# Fitting a helical minibinder to an Azospirillum invasion associated locus B protein

The target was an invasion associated locus B family protein from Azospirillum, or possibly one domain of it.

Target sequence: MTAMRKAIITGALAALPLLMSGAPAIAVEPGKTFGDWQTECETPPDGKPRCFLSQTRVMENKEAKQATRILKASLGYFAPDGKGVMVVILPLGVDLRAGAALTIDDGKPLPLTYQQCIQDGCLANAPMDEATLTALRRSKGAQIAVRPYGGTQAVAFPISTKGITDGLAALKP

Starting binder, 64 residues: MSEKTKEFKRMAIELYQKSRNPAAMELAFEIFGEVLPAENEEEIEEVVDKNIEELEEMYRKYVQ

This is the structural model for those sequences.
């Protein structure tokens, strides 16, 4: 009897296939960078894991250990119908009735609809139809405008659109 | 980053977080909107020079 008959060993059978072949072919991993966007995945309480692109803009003074998030933008296909959506967390202290808007390059403002405000900020969203996603892919940049409560002028915060093309492609199964 | 720029950022962040006043909050938002697109220290220093007097006044009035 030779050690080769131990090949049998089963080892071939059980363990290794799990290591070698068991990995699902996942197109997206959390934390992968596409330009100025990175992938993020979350699991809703009663839902499937969803992955999306995210970008966070901050004002910070690292030496004083001070920071405040100005916005977080999430872009992907995580709407219930699988269509494109952008969700943005905006600062507290905005005028909710004035609304928020996305402008891609010099295009027409797209309304962002406020949904709720929590301690971390005010959440707003818009559907991203194919024309809008195409405009984002081709754009040099975008901005999100809010109105400060009690203010008379909107304030715009820039967001980068670098990496949206490759990032959105990676999100599709 | 200069000491002036560090103090400016500290005051703007605290103005947003603590002031509880609409005009002070509007100034903080405007400062954030001007700093975020800046690509270098010189552009940030221009934002500082433009806003520092008003920021110091609002900070003293509504934060301190």
């Amino acid at each position: 009897m030779t050690a080769m008959r131990k090949a049998i060993i089963t080892g071939a059978l059980a363990a290794l296939p799990l290591l070698m072949s068991g990995a699902p072919a996942i197109a997206v991993e959390p934390g992968k960078t596409f330009g100025d966007w990175q992938t993020e995945c979350e699991t809703p309480p009663d839902g499937k894991p969803r992955c999306f692109l995210s970008q966070t803009r901050v004002m910070e003074n690292k030496e004083a250990k001070q920071a405040t998030r100005i916005l977080k933008a999430s872009l992907g296909y995580f709407a219930p119908d699988g269509k494109g959506v952008m969700v943005v967390i905006l600062p507290l202290g905005v005028d909710l009735r004035a609304g928020a808007a996305l402008t891609i390059d010099d295009g027409k403002p797209l309304p962002l609809t406020y949904q709720q405000c929590i301690q971390d900020g005010c959440l707003a969203n818009a559907p991203m139809d194919e024309a809008t996603l195409t405009a984002l892919r081709r754009s040099k940049g975008a901005q999100i405008a809010v109105r400060p409560y009690g203010g008379t002028q909107a304030v715009a915060f820039p967001i980068s659109t670098k990496g949206i093309t490759d990032g959105l492609a990676a999100l599709k199964p | 980053m200069s000491e002036k720029t560090k103090e400016f950022k500290r005051m703007a962040i605290e103005l947003y977080q603590k002031s509880r006043n609409p005009a002070a909050m509007e100034l903080a938002f405007e400062i954030f909107g001007e700093v975020l697109p800046a690509e270098n220290e010189e552009e940030i220093e221009e934002v500082v020079d433009k806003n520092i007097e008003e920021l110091e006044e609002m900070y003293r009035k509504y934060v301190q």

The site was mostly strands and loops. On one side lay target residues R57 to I70, including M59, Q66 and T68. On the other, the P91 to V94 loop joined V146, V155 and F157 in a hydrophobic patch, bordered by the P148 to Q153 loop. Below, residues numbered 57 or higher are the target's, and lower numbers are the binder's.

All complexes were modeled, and every binding outcome is a prediction from those models, not a measurement.

## Round 1: K9I

K9, on binder helix 1, rested against target M59. K9I was predicted to make a better binder than the starting design, and the variant became the incumbent, the best design so far and the base for further changes. I9 kept the M59 contact, and a branched hydrocarbon probably suited that methionine better than a charged lysine.

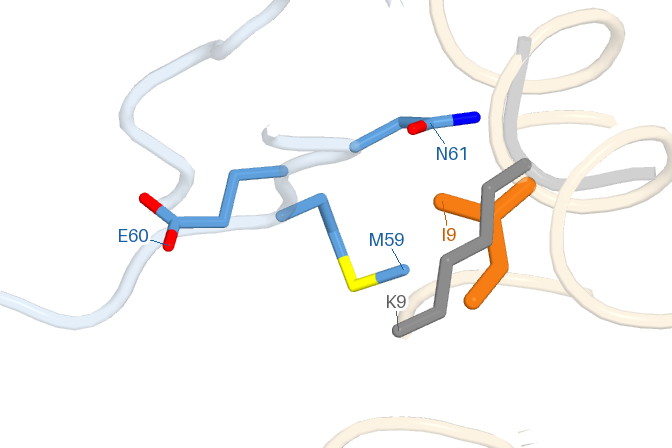
K9I beside target M59, E60 and N61, with the old side chain gray, the new one orange and target residues blue. Here and below, any dashes link polar atoms that lie close in one sampled model; only those that persist from model to model count as bonds in the text.

## Round 2: Y16V

Y16 lay against target T68 and P91 and hydrogen bonded to the L92 backbone. The Y16V variant lost to the incumbent on predicted affinity and was dropped. Valine only grazed T68, apparently lacking both the reach and the hydroxyl needed to engage the loop.

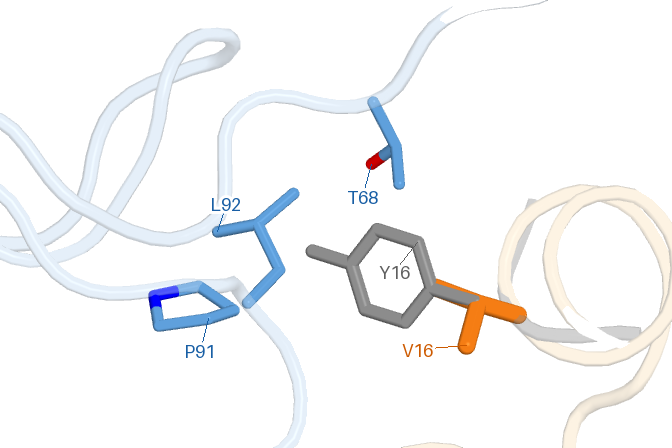
Y16V with target T68, P91 and L92.

## Round 3: G33V

G33, on helix 2, lightly touched target V155, A156 and F157. Carrying G33V, the binder was expected to bind far worse than the incumbent. It had no reliable placement on the target, so its contacts could not be read. Plausibly the helix ran too close to the strand to admit a branched side chain.

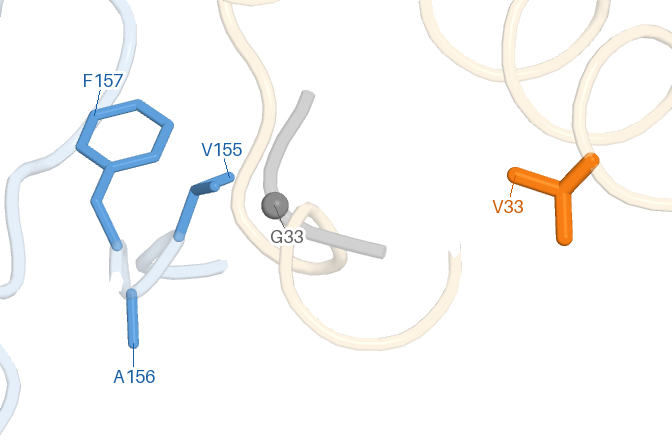
G33V laid onto the earlier pose, near target V155, A156 and F157.

## Round 4: Q17R/E26Q

Q17 hydrogen bonded to the backbone of target A67. E26 sat against P148 and G151 and bonded to both the backbone and side chain of T152. With Q17R/E26Q, the modeled interaction lost much of its strength. No dependable pose emerged, and this round alone could not divide the blame between the changes.

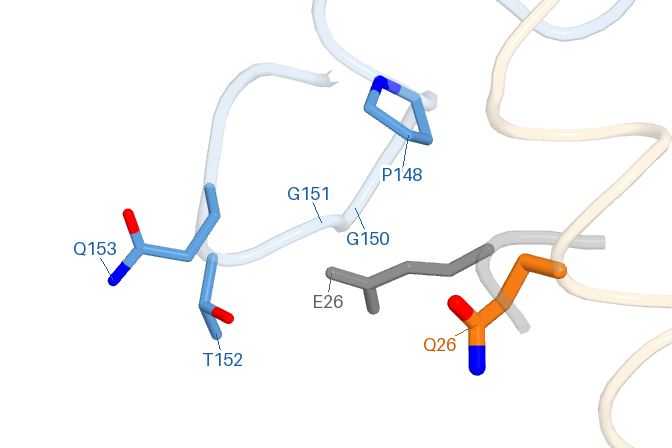
E26Q laid onto the earlier pose, near target P148, G151, T152 and Q153.

## Round 5: R10K/Q17V/F29M

R10 contacted target A64 and Q66, Q17 bonded to the A67 backbone, and F29 nestled among P91, V94, V146, P148, V155 and F157. R10K/Q17V/F29M was predicted to leave a far poorer binder, with an uncertain position on the target. Removing the ring from the hydrophobic patch was a likely cause, though the other changes may have contributed.

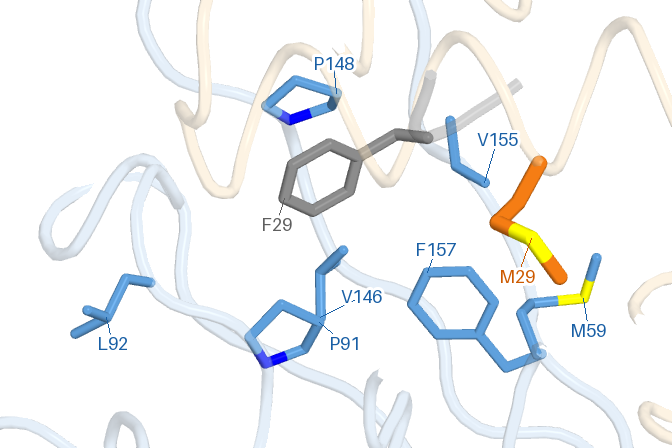
F29M laid onto the earlier pose, among target P91, V146, P148, V155 and F157.

## Round 6: F29W

F29 occupied the patch between the target's P91 loop and F157. The F29W variant lost heavily on computed affinity. Tryptophan added contacts with L92 and G93, and binder E30 bonded to Q153, but the E14 to Q66 and Y16 to L92 hydrogen bonds vanished, and L36 left F157. The larger ring seemed to lever other parts of the interface out of place.

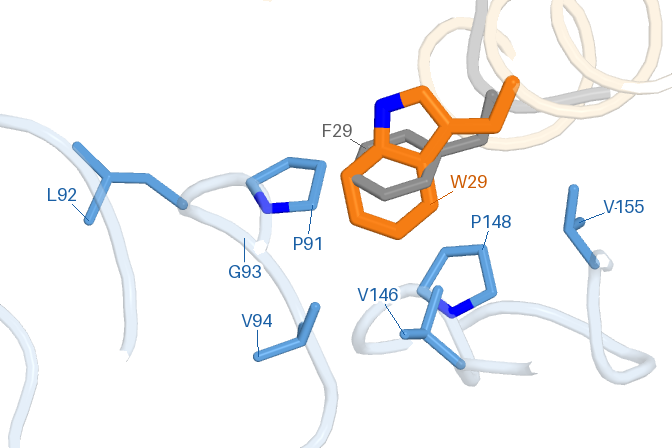
F29W among target P91, L92, G93, V94, V146, P148 and V155.

## Round 7: E30M/P37A

E30 skimmed target V155, and P37 leaned on P158. Carrying E30M/P37A, the binder was predicted to bind better, and it became the incumbent. Neither new residue made more than a glancing contact. However, binder P22 now met G150, and E26 settled against T152 and bonded to the Q153 backbone, while Q17 lost its A67 bond and L36 left F157. Closer seating on the T152 loop may explain the gain, which could not be assigned to either change.

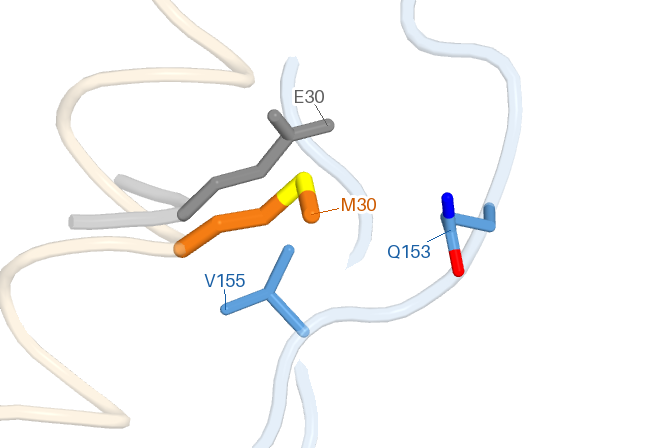
E30M near target Q153 and V155.

## Round 8: Q17R

Q17 now only brushed target A67 and T68. With Q17R, the modeled interaction kept about the incumbent's strength, and the change was not retained. Arginine restored a hydrogen bond to the A67 backbone, evidently for little net benefit. This cast suspicion on E26Q in round 4, although the background had since changed.

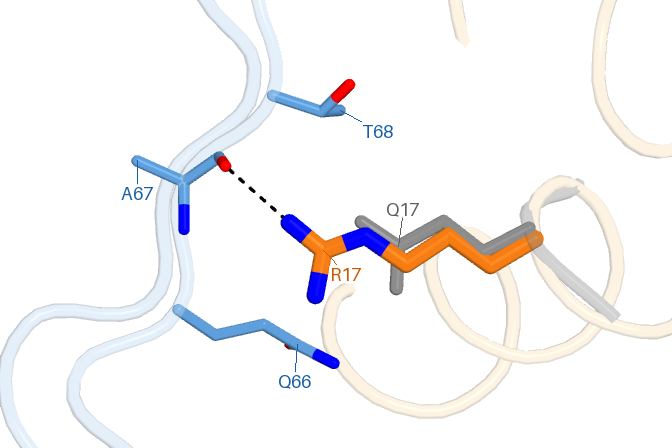
Q17R beside target Q66, A67 and T68.

## Round 9: E46K

E46, on helix 3, had no lasting contact with the target. E46K was predicted to leave binding essentially unchanged, and the incumbent stayed. Lysine was equally unengaged, which presumably explained why reversing the charge mattered so little.

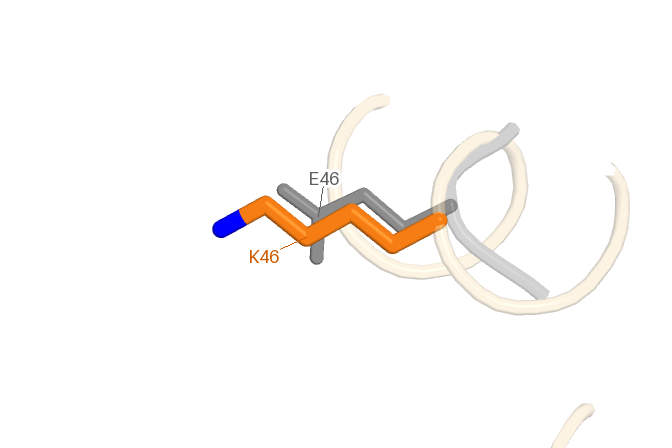
E46K, with no target residue close enough to be drawn.

## Round 10: E3G/I13V

E3 sat near the like charge of target E63, while I13 touched M59, E60, Q66 and T68. The E3G/I13V variant roughly tied on predicted affinity and was not kept. Glycine made no stable contact, and valine held only M59 and T68. Binder K6 also lost its backbone bond to N61, and R10 left Q66. Relief of repulsion might have offset the lost packing, or both effects might have been small.

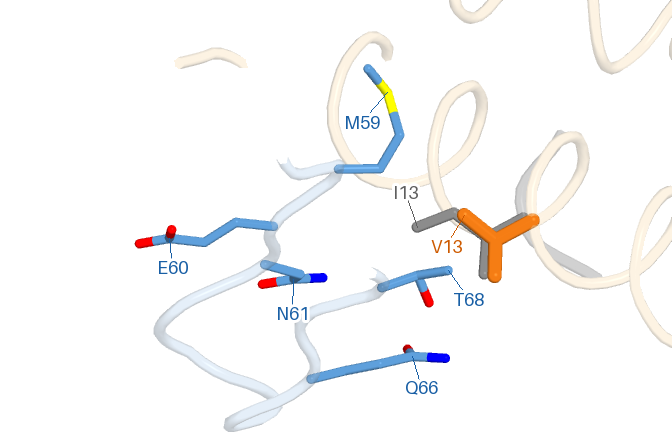
I13V with target M59, E60, N61, Q66 and T68.

## Round 11: E3N

E3, the acid near target E63, now changed alone. Carrying E3N, the binder was expected to bind much like the incumbent, which remained in place. Asparagine removed the like charge but found no partner, suggesting that the repulsion had cost little.

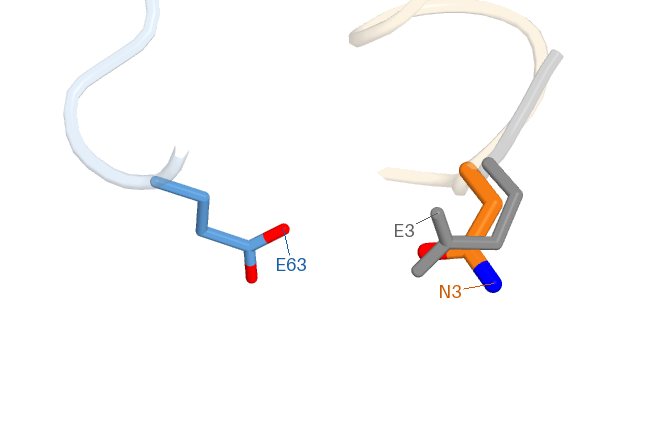
E3N near target E63.

## Round 12: E26Q/M30V/G33Y

E26 lay against target P148, G151 and T152, bonding to the T152 side chain and the T152 and Q153 backbones. M30 grazed Q153 and V155, and G33 grazed A156 to P158. With E26Q/M30V/G33Y, the computed interaction weakened greatly. Q26 kept G151 and the backbone bonds but lost the rest, V30 only brushed V155, and Y33 pressed on V155, A156 and F157. A looser hold on the loop and crowding at position 33 were both plausible causes.

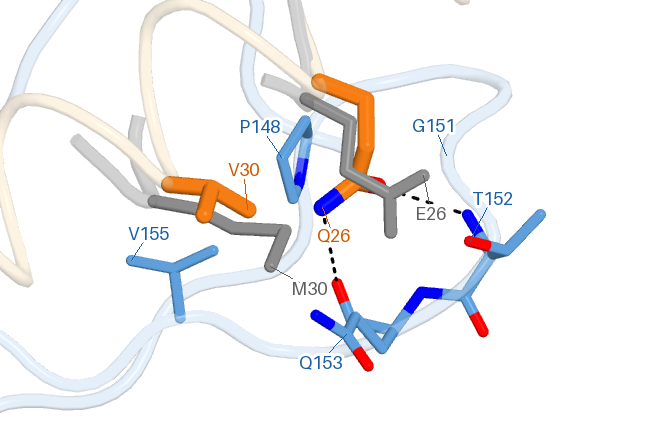
E26Q and M30V with target P148, G151, T152, Q153 and V155.

## Round 13: M25I/F32M/G33A

M25 had no persistent target contact, F32 rested on M59 and I70, and G33 just reached A156 to P158. M25I/F32M/G33A was predicted to give a better binder, and all three changes entered the incumbent. I25 grazed G93, M32 kept both partners, and A33 settled on F157. On helix 1, I9 shifted from M59 to E60 and N61, and I13 gained A67; L36 also left M59. Alanine's methyl may have filled a small gap, but no variant isolated it.

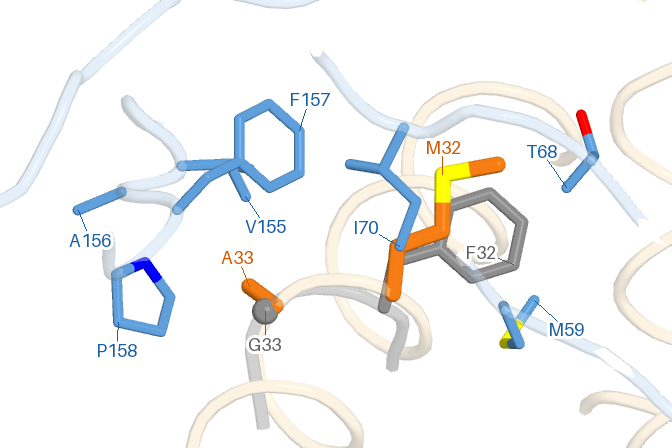
F32M and G33A with target M59, T68, I70 and V155 to P158.

## Round 14: A33L

A33 sat against target F157. The A33L variant lost badly to the incumbent on predicted affinity. Leucine reached V155 as well, and some packing appeared elsewhere, but binder I13 left E60, F29 left G93, and E14 lost its bond to Q66. Together with the valine and tyrosine variants, this suggested that bulk at position 33 disturbed the seating of the helix.

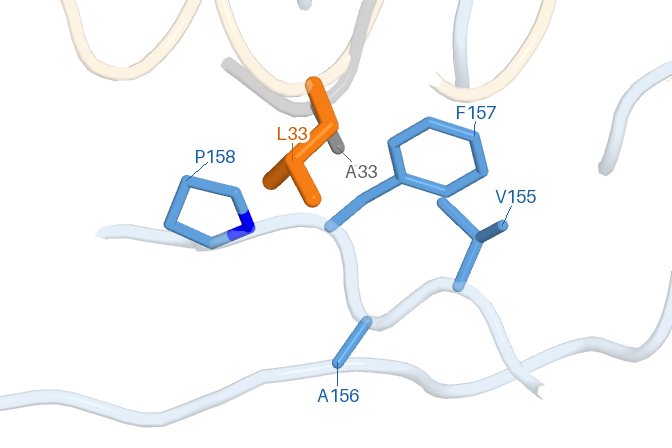
A33L against target V155, A156, F157 and P158.

## Round 15: E26D/F29V/L36P

E26 gripped the target's T152 loop, F29 filled the hydrophobic patch, and L36 touched R57, I70 and P158. Carrying E26D/F29V/L36P, the binder was modeled as binding far worse. D26 bonded instead to the Y149 to G151 backbone, V29 hardly reached the patch, and P36 lost R57, with neighboring contacts rearranging. An underfilled patch, shifted hydrogen bonds and a proline straining the helix could each have contributed.

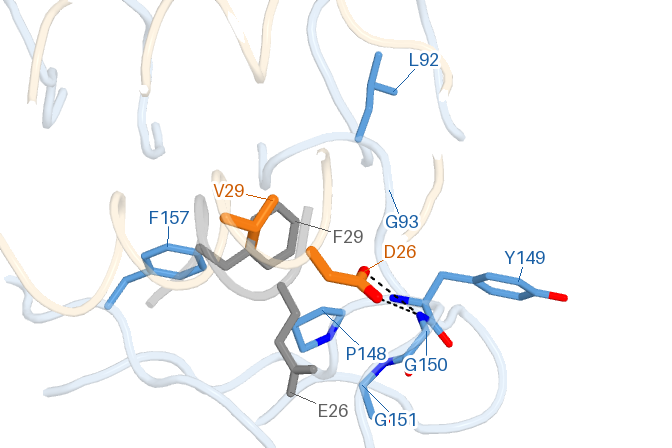
F29V and E26D with target L92, G93, P148 to G151 and F157.

## Round 16: E26D/L36N

E26 bonded to target T152 and Q153, and L36 lay among R57, I70 and P158. With E26D/L36N, the predicted interaction was far weaker than the incumbent's. N36 formed hydrogen bonds with R57 and the P158 backbone, but D26 lost its bonds and only skimmed P148 and G151. Aspartate was probably too short to reproduce glutamate's grip, and burying a polar amide beside I70 may have added a cost.

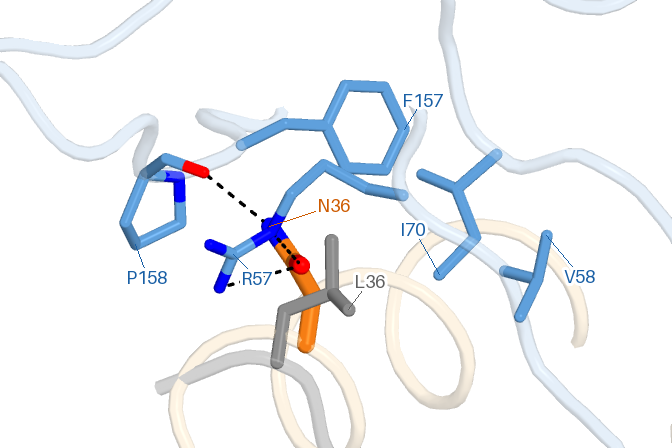
L36N with target R57, V58, I70, F157 and P158.

## Round 17: L36F

L36, in contact with target R57, I70 and P158, now changed alone. L36F was predicted to leave a poorer binder. Phenylalanine added V58, M59, F157 and a backbone bond to R57. Meanwhile helix 1 shifted its contacts: Y16 and Q17 gained T68, but I9 lost E60 and N61, and I13 lost E60. The ring's local gains apparently came at the expense of the fit elsewhere.

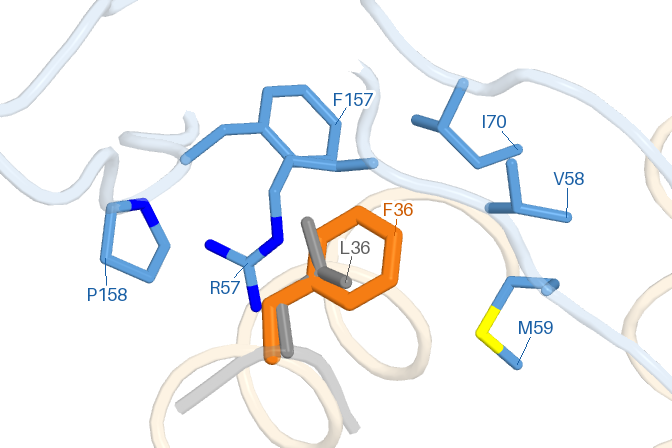
L36F with target R57, V58, M59, I70, F157 and P158.

## Round 18: I13T/Y16M/F29S

I13 covered target M59, E60 and Q66 to T68, Y16 engaged P91 and the L92 backbone, and F29 sat in the hydrophobic patch. The I13T/Y16M/F29S variant lost by a wide margin on computed affinity and could not be placed reliably. Stripping nonpolar surface from both helices, along with the tyrosine's hydrogen bond, probably left too little to anchor it.

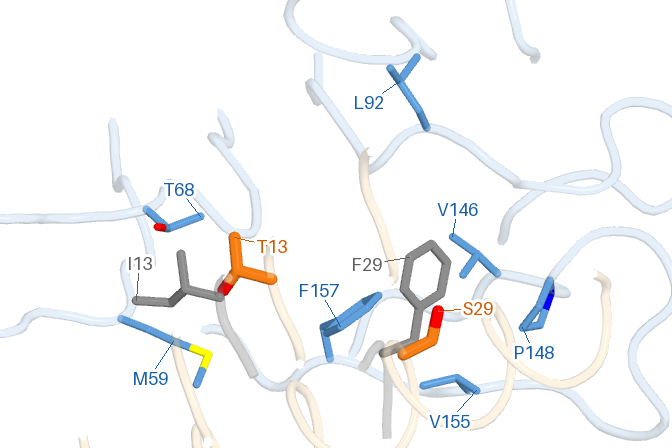
F29S and I13T laid onto the earlier pose, near target M59, T68, V146, P148 and F157.

## Round 19: R10A/E14Y/M30R

R10 leaned on target Q66, E14 hydrogen bonded to it, and M30 brushed Q153 and V155. Carrying R10A/E14Y/M30R, the binder was expected to bind worse than the incumbent. A10 and R30 made only marginal contacts and Y14 no lasting one, while I9 left N61 and E26 lost its packing against T152. Releasing Q66 was a reasonable explanation, though M30R could not be cleared.

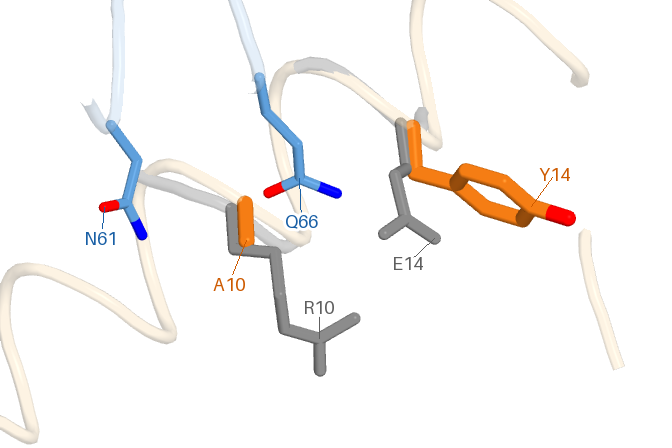
R10A and E14Y near target N61 and Q66.

## The final design and what the target favors

The best design came from round 13 and carried K9I/M25I/E30M/F32M/G33A/P37A. It was predicted to bind far better than the start, and its interface was modeled with confidence.

Final sequence: MSEKTKEFIRMAIELYQKSRNPAAIELAFMIMAEVLAAENEEEIEEVVDKNIEELEEMYRKYVQ

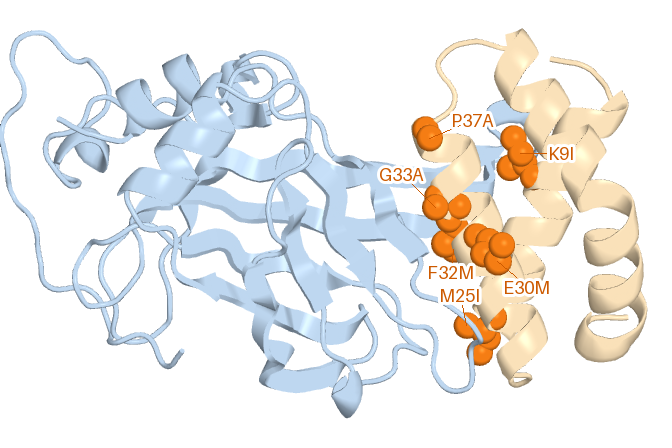
The final complex, with the target pale blue, the binder pale orange and side chains that differ from the start as orange spheres.

The predictions favored two helices with hydrophobic contacts at the center and hydrogen bonds at the edges. On helix 2, that meant phenylalanine at 29 in the hydrophobic patch and glutamate at 26 on the target's T152 loop, although 26 was never changed alone. It also meant a very small residue, alanine in the best design, at 33 against F157, and leucine at 36 beside I70, supported by nonpolar M32 and V35 on M59.

On helix 1, they favored isoleucine over lysine at 9, an aliphatic side chain at 13, and tyrosine at 16 reaching the L92 backbone. K6 formed a salt bridge with target E63, and R10 and E14 held Q66. The changes tried at 3 and 46, and arginine alone at 17, made little predicted difference.

The models argued against shrinking 16, resizing 29, replacing the glutamate at 26, going beyond alanine at 33 or putting phenylalanine at 36. Larger residues at 29, 33 and 36 all touched more of the target yet were predicted to bind worse, so this site appeared to want side chains sized to leave both helices seated.